# Design review: a minibinder against an AAA family ATPase

The target was an AAA family ATPase, possibly a single domain of it. Its site was a mostly helical surface, with hydrophobic side chains among charged ones and a proline-containing loop alongside.

Target sequence: MPYITLEGNVGVGKSTLLKRLSEELGWEAVEEGIEFDSGFQKLLKKRYEDPSPENVANLQIYIANFMAERINALDPNKYYLVERSVFATELFSLAAGRTDIIDAIAGHVLRVPPPEFYLYLTAPPRLCHERVIERARDVEAAGVPLDYLHTLHDIHERWYHMMQPLGRVKRVDAVKHPDVSVLADYIKSRVYAKY

Starting binder: GSDFVKKMSKQAKKIKKTINKLSYNMKYEELKELFEEAIKYIKLLDKLEEDDDLDETEKKKVAQLISFLIRILNVLFIKLEKKER

Modelled complex:
Amino acid sequence: MPYITLEGNVGVGKSTLLKRLSEELGWEAVEEGIEFDSGFQKLLKKRYEDPSPENVANLQIYIANFMAERINALDPNKYYLVERSVFATELFSLAAGRTDIIDAIAGHVLRVPPPEFYLYLTAPPRLCHERVIERARDVEAAGVPLDYLHTLHDIHERWYHMMQPLGRVKRVDAVKHPDVSVLADYIKSRVYAKY
Amino acid sequence: GSDFVKKMSKQAKKIKKTINKLSYNMKYEELKELFEEAIKYIKLLDKLEEDDDLDETEKKKVAQLISFLIRILNVLFIKLEKKER
């Protein structure tokens, strides 16, 4: 089952592009969707009540498994646009400085197929931060620090540059809305040529 | 053709075993060499996938090897970032 992921910083605009590309391509959009999962809600509550390293780790390990199972559930005869890869869980854990979690979730990265390629949306961390604040106005439990968004940006940039020789990561400027038709044509040329 | 695919499968398994067993003790430079080696093998497999006389079974195996090595690359990237001072 061919699928493409949208990657990038918190607040970069992945969800909007996901919806627009899904409409343009006629591909099924797969959002993260974890916020409605009862197991996630239970572990998130434990983490808020007691942010011990164990409760943080249990939550992150649960997320990695949930995202891996989401890929394993895909119909092999369909095309998908997926909000973040399982690998994104490693990038976020790395940005949080949690090396024990990084090792614990590596098996989930290894047990699912990668996307055909990654759409990596980029914008300055300060712009991402502004978008996060605007989106979280009504439901803010804890702000996302700008320093964290800088760390995420830098890690994504290093990953992009190290992976760049393979041509499997397409960096997309998200300061302004990307041209959906151009991206859709690019996706078709990469995916339909194989099939 | 198929001898090359078998050789690449063996090398991919060796890389994974090295990551799982020895990466704890490996220096940054050694991990970076493994990363670059995996890049090299994926590029060779990509070229084989494009210019081959491979049958459908061999094409599927090449795709599986590429898939496996990309996952290995992502894990190697994370291990490299952990080693950064």
């Amino acid at each position: 089952m061919p699928y493409i992921t949208l990657e990038g910083n918190v607040g970069v605009g992945k969800s909007t592009l996901l919806k627009r590309l899904s409409e343009e391509l006629g591909w099924e959009a797969v959002e993260e969707g974890i916020e409605f999962d009862s197991g996630f809600q239970k572990l998130l509550k434990k983490r808020y009540e007691d942010p011990s390293p164990e409760n943080v780790a249990n939550l992150q390990i649960y997320i990695a498994n949930f995202m891996a199972e989401r890929i394993n559930a895909l119909d092999p005869n369909k095309y998908y646009l997926v909000e973040r890869s399982v690998f994104a869980t490693e990038l976020f854990s790395l940005a949080a400085g949690r090396t024990d979690i990084i090792d614990a979730i590596a098996g989930h990265v290894l047990r699912v197929p990668p996307p055909e390629f990654y759409l990596y949306l980029t914008a300055p961390p300060r712009l991402c931060h502004e978008r996060v604040i605007e989106r979280a106005r009504d439901v803010e439990a804890a702000g996302v620090p700008l320093d964290y968004l800088h760390t995420l940006h830098d890690i994504h940039e290093r990953w992009y540059h190290m992976m760049q020789p393979l041509g499997r990561v397409k960096r997309v400027d998200a300061v302004k809305h990307p041209d959906v038709s151009v991206l859709a044509d690019y996706i078709k040329s990469r995916v339909y040529a194989k099939y | 053709g198929s001898d090359f695919v078998k050789k690449m499968s063996k090398q991919a398994k060796k890389i994974k075993k090295t990551i799982n067993k020895l990466s704890y003790n490996m220096k940054y430079e050694e991990l970076k060499e493994l990363f670059e080696e995996a890049i090299k093998y994926i590029k060779l497999l990509d070229k084989l996938e494009e210019d081959d006389d491979l049958d459908e079974t061999e094409k599927k195996k090449v795709a599986q090897l590429i898939s496996f090595l990309i996952r290995i690359l992502n894990v190697l990237f994370i291990k490299l970032e952990k080693k950064e001072r």

The 85-residue binder met this site mainly through helix 3, supported by helix 2. Below, residues numbered up to 85 are the binder's, and higher numbers are the target's. All structures and binding effects here were inferred by computation, not measured.

## Round 1

L80Y, E81D and E84D made predicted binding much weaker than the starting design's. On helix 3, the shorter Asp81 kept the salt bridge to target Arg158 but no longer packed against it, and positions 80 and 84 lost their light contacts. Binder Phe77 also left Ile155, suggesting a loosened helix end.

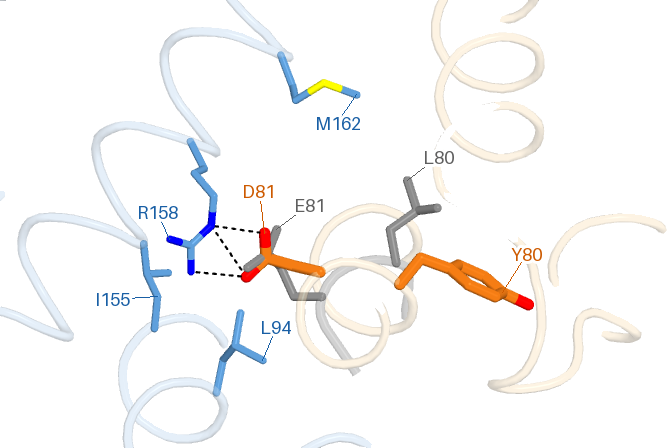
E81D and L80Y near target Leu94, Arg158 and Met162, with old side chains gray, new ones orange and target residues blue. Each close-up shows one of several predicted models, with close polar atoms joined by dashes; the discussion ignores those that don't recur across predictions.

## Round 2

K60I, E81I and E84L left computed binding about level and were not kept. Ile81 lay against target Leu94 and Arg158 without glutamate's salt bridge, so nonpolar contact may have sufficed there. Position 60 stayed off the interface, and Leu84 only grazed Arg158.

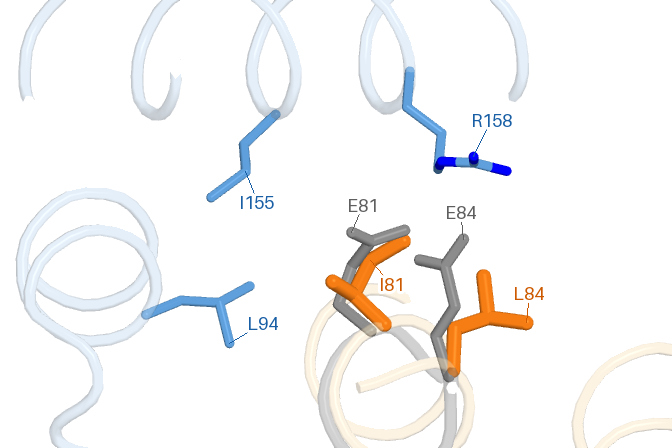
E81I and E84L beside target Leu94, Ile155 and Arg158.

## Round 3

For I70W, R71M, N74M and K82P, the predicted effect was strongly negative. The binder could not be placed reliably, so its new contacts were unknown. Methionine could not reproduce Asn74's hydrogen bonds to target Tyr118 and Trp159, while tryptophan may have crowded Pro114 and proline may have distorted helix 3.

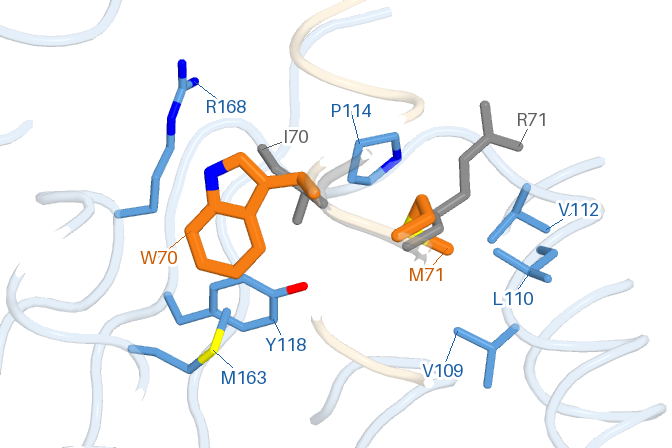
R71M and I70W with target Leu110, Pro114 and Arg168.

## Round 4

R71I, F77Q, I78N and K79S were expected to hurt badly, and again no dependable pose emerged. Binder Phe77 had rested on target Leu91, Trp159 and Met162, and Ile78 on Phe87 and Ile102. Making both polar plausibly removed the interface's hydrophobic center.

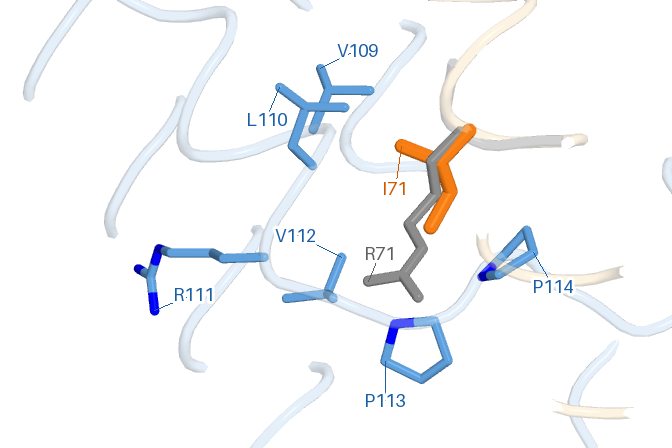
R71I, overlaid on the earlier design's pose, near target Leu110, Val112 and Pro114.

## Round 5

With S23F, F35I, I39K and E81I, computed binding went up, making this the best design so far. On helix 2, Ile35 and Lys39 kept their predecessors' contacts with target Met162 and Leu166, respectively. Ile81 retained Leu94 but lost Arg158, and loop residue Phe23 found no steady partner.

New packing appeared elsewhere: binder Lys43 on Leu166, Leu73 on Met162 and Val75 on Ala106. The binder may have seated more closely, but no single substitution could be credited.

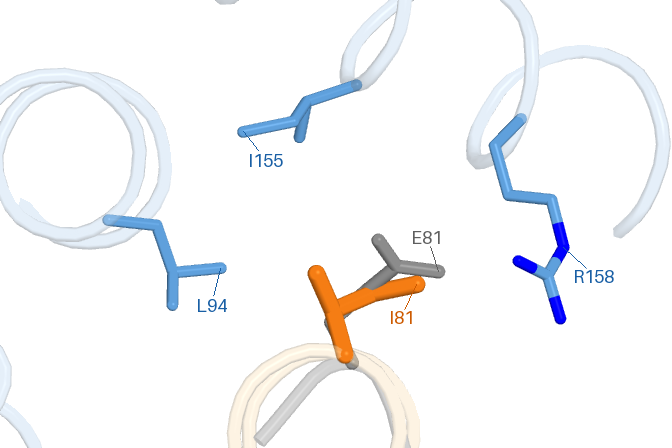
E81I with target Leu94, Ile155 and Arg158.

## Round 6

Adding A12V, Y28L and E49N had a positive predicted effect, and this became the best design so far. None of these positions, on helices 1 and 2, held a target contact before or after, so the benefit was presumably indirect. Binder Ile70 gained Met163, and Lys82 and Arg85 formed hydrogen bonds to the target backbone at Thr99 and Leu94, although Ile35 eased off Met162.

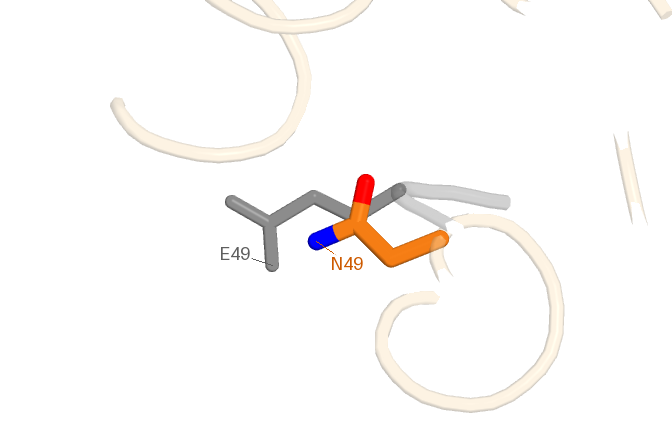
E49N, with no target residue near enough to be drawn.

## Round 7

I42W, I70T, N74D and R85Y sent computed binding far below that of the round 6 design. Asp74 kept the hydrogen bond to target Tyr118 but lost Trp159, and the smaller Thr70 lost Met163. The salt bridge from binder Asp46 to Arg168 also disappeared. Trp42 reached Arg168, and Tyr85 traded a backbone bond for packing on Ile155 and Arg158. Placing a charge among aromatic rings at position 74 may have been costly.

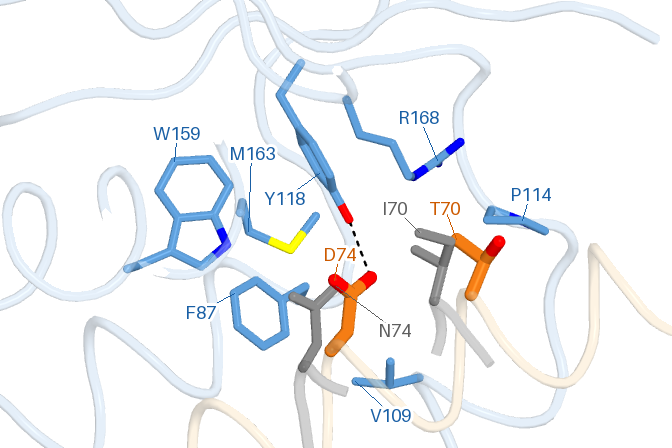
N74D and I70T among target Phe87, Tyr118, Trp159 and Met163.

## Round 8

Predicted binding was weaker with R71M, I81G and E84D. Met71 still packed against target Leu110 and Pro114 but could not donate arginine's hydrogen bond to the Leu110 backbone. Gly81 gave up most of isoleucine's packing, and Asp84 lost the salt bridge to Arg158. Any of these losses could have contributed.

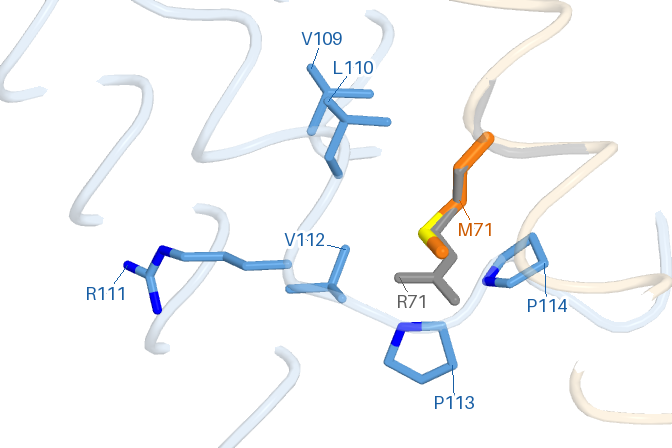
R71M beside the target stretch from Val109 to Pro114.

## Round 9

I70E, R71Q, L73Q and L80A had a negative predicted effect. Glu70 formed a salt bridge with target Arg168, Gln71 hydrogen-bonded to the backbone of Val109 and Val112, and Gln73 stayed on Met162. However, position 70 lost Met163 and position 80 its faint touch on Arg158. The new polar bonds perhaps failed to repay the loss of hydrophobic surface.

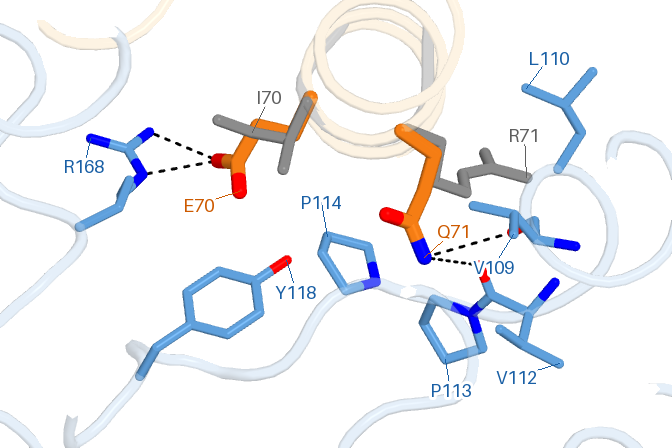
R71Q and I70E with target Val109, Val112, Pro114 and Arg168.

## Round 10

Together, L73F, K79E and E84D were expected to hurt. Phe73 spread from target Met162 onto Met163 and Leu166, and Asp84 kept the bridge to Arg158. Glu79, however, put a negative charge beside Asp103, where lysine had made a salt bridge. That repulsion was a likely cause, though it was not isolated.

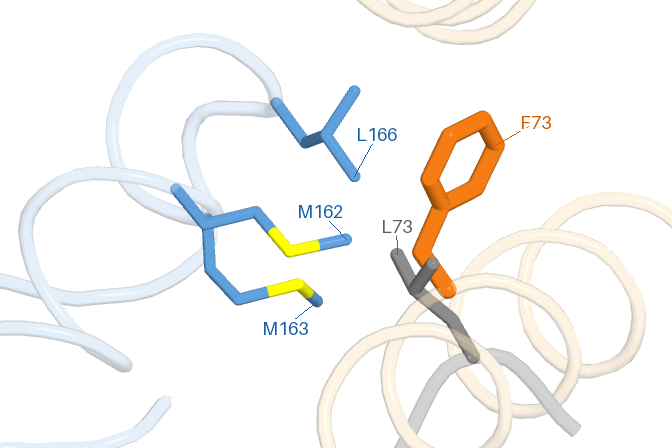
L73F against target Met162, Met163 and Leu166.

## Round 11

L48I, I78V and K82A made little difference to predicted binding, so the round 6 design stayed. Val78 lost target Leu91 but kept isoleucine's other partners, and binder Phe77 picked up Leu91, possibly compensating. Ala82 gave up lysine's bonds to Thr99 and Asp103, suggesting they were dispensable. Position 48 lay away from the interface.

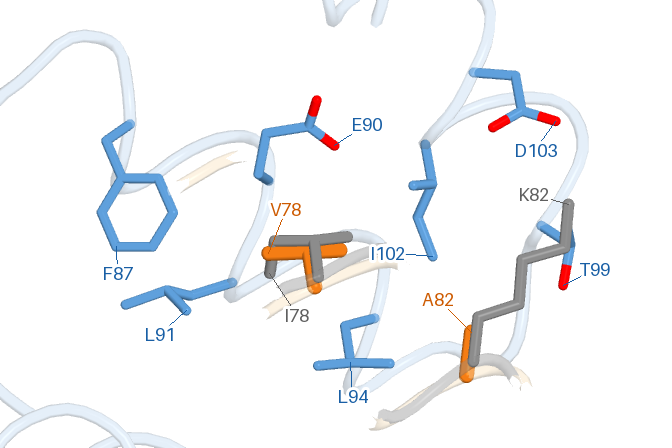
I78V and K82A near target Phe87, Leu91, Thr99 and Asp103.

## Round 12

After I35K, S67F and I70A, computed binding went down sharply. Lys35 settled on target Met162 and Phe67 added Glu116, but Ala70 merely brushed Met163, where isoleucine had packed among Pro114, Met163 and Arg168. Binder Arg71 also slipped off Pro114. A gap at position 70 was a plausible explanation.

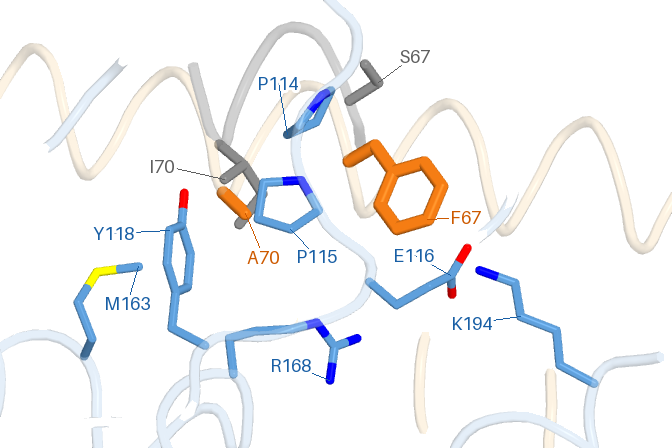
S67F and I70A with target Pro114, Glu116, Met163 and Arg168.

## Round 13

I35L, D46Y, R71V and I78N gave much weaker predicted binding. Asn78 hydrogen-bonded to target Glu90 but abandoned Phe87, Leu91 and Ile102, probably a poor exchange in so hydrophobic a patch. Val71 lost the backbone bond to Leu110, and Tyr46 replaced the Arg168 salt bridge with a hydrogen bond. Position 35 remained marginal.

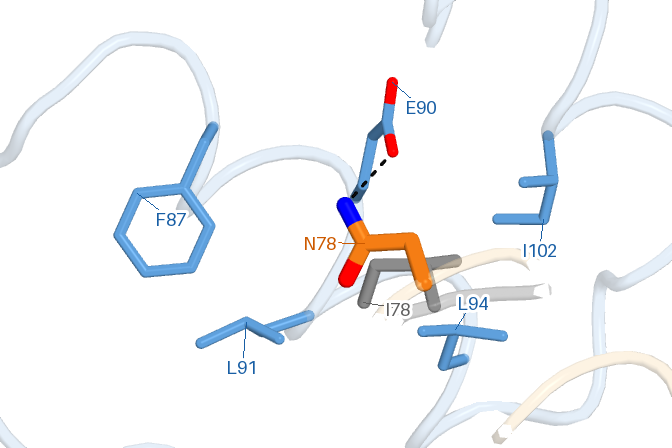
I78N among target Phe87, Glu90, Leu91, Leu94 and Ile102.

## Round 14

The predicted effect of I70F, R71I and E84Y was negative. Phe70 reached target Tyr118, Leu166 and Val169 but left Pro114. Ile71 lost Leu110 entirely, and Tyr84 lost the Arg158 salt bridge. The ring's wider reach apparently did not offset these losses, and it may itself have shifted neighboring side chains.

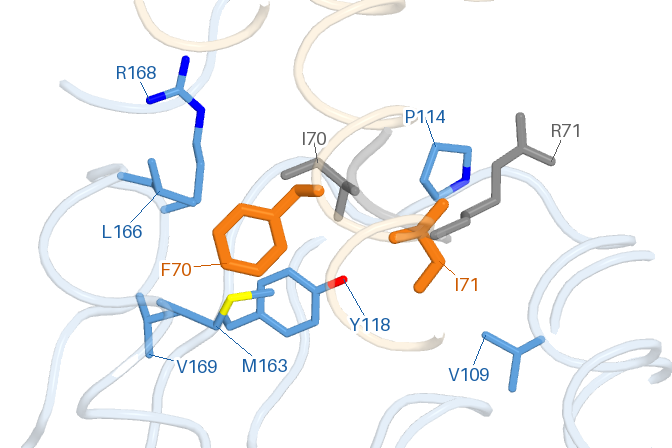
I70F and R71I with target Val109, Pro114, Tyr118 and Leu166.

## Round 15

R71F, K79H and R85I were expected to hurt greatly. Each removed a polar link to the target: the backbone bond at Leu110, the salt bridge to Asp103 and the backbone bond at Leu94, respectively. Phe71 lay on Val112 and Pro114, but binder Ile72 and Val75 lost packing, suggesting a less snug helix 3.

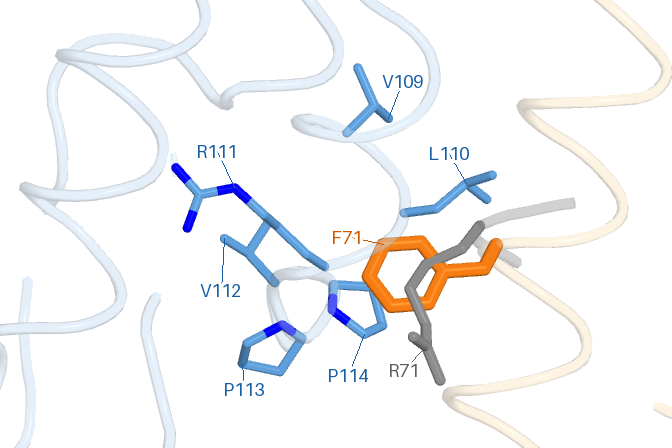
R71F beside target Leu110, Val112 and Pro114.

## Round 16

With L48I, I66V, K82A and R85Q, computed binding was essentially unchanged, and none was carried forward. Ala82 and Gln85 shed the polar bonds to target Thr99, Asp103 and Leu94, implying that these C-terminal links mattered little. Position 48 still made no contact, and position 66 only skimmed Arg168.

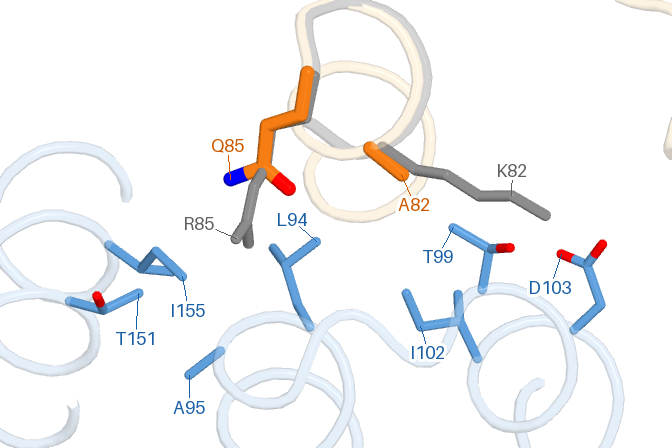
K82A and R85Q near target Leu94, Thr99 and Asp103.

## Round 17

I42N, N74Y and E84D left predicted binding far weaker, with no trustworthy placement of the binder. Tyrosine may have been too large for Asn74's niche among target Phe87, Tyr118 and Trp159. Asn42 also replaced a hydrophobic partner of Leu166, so the cause remained uncertain.

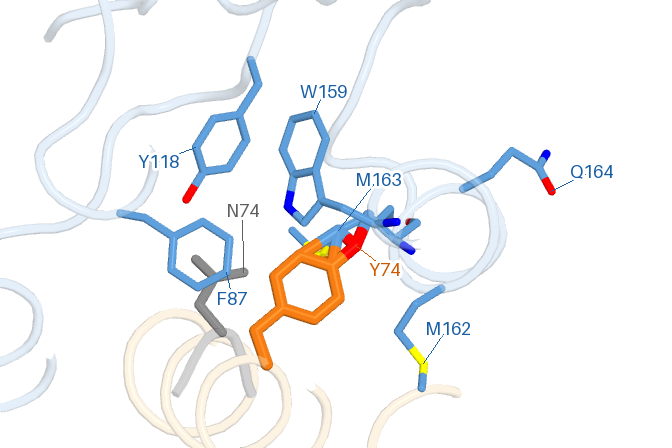
N74Y with target Phe87, Tyr118 and Trp159.

## The final design and what the target favored

The best design overall came from round 6 and carried A12V, S23F, Y28L, F35I, I39K, E49N and E81I. Its interface was confidently modelled, and its predicted binding was stronger than the start's.

Final binder: GSDFVKKMSKQVKKIKKTINKLFYNMKLEELKELIEEAKKYIKLLDKLNEDDDLDETEKKKVAQLISFLIRILNVLFIKLIKKER

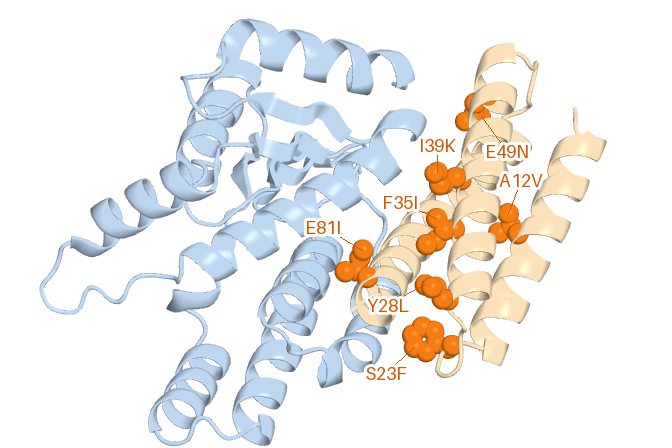
The final complex, with the target pale blue, the binder pale orange and side chains that differ from the start as orange spheres.

The predictions favored preserving the center of helix 3, although substitutions always came in groups, so each preference was an inference. That meant a medium-sized hydrophobic Ile70 by target Pro114, Arg71 bonding to the Leu110 backbone, and a compact, neutral Asn74 linking Tyr118 and Trp159. Every round that altered one of these fared worse. The hydrophobic patch around target Phe87 suited Phe77 and either isoleucine or valine at 78.

At the edges, the predictions favored Asp46 opposite target Arg168, Lys79 opposite Asp103, Ile42 on Leu166, and enough side chain at 81 to cover Leu94. Alanine at 82 and glutamine at 85 were tolerated, and both gains came from substitutions at or beyond the interface's rim. The predictions argued against polar replacements at 70, 77 or 78, bulk or charge at 74, an acid at 79, and proline within helix 3.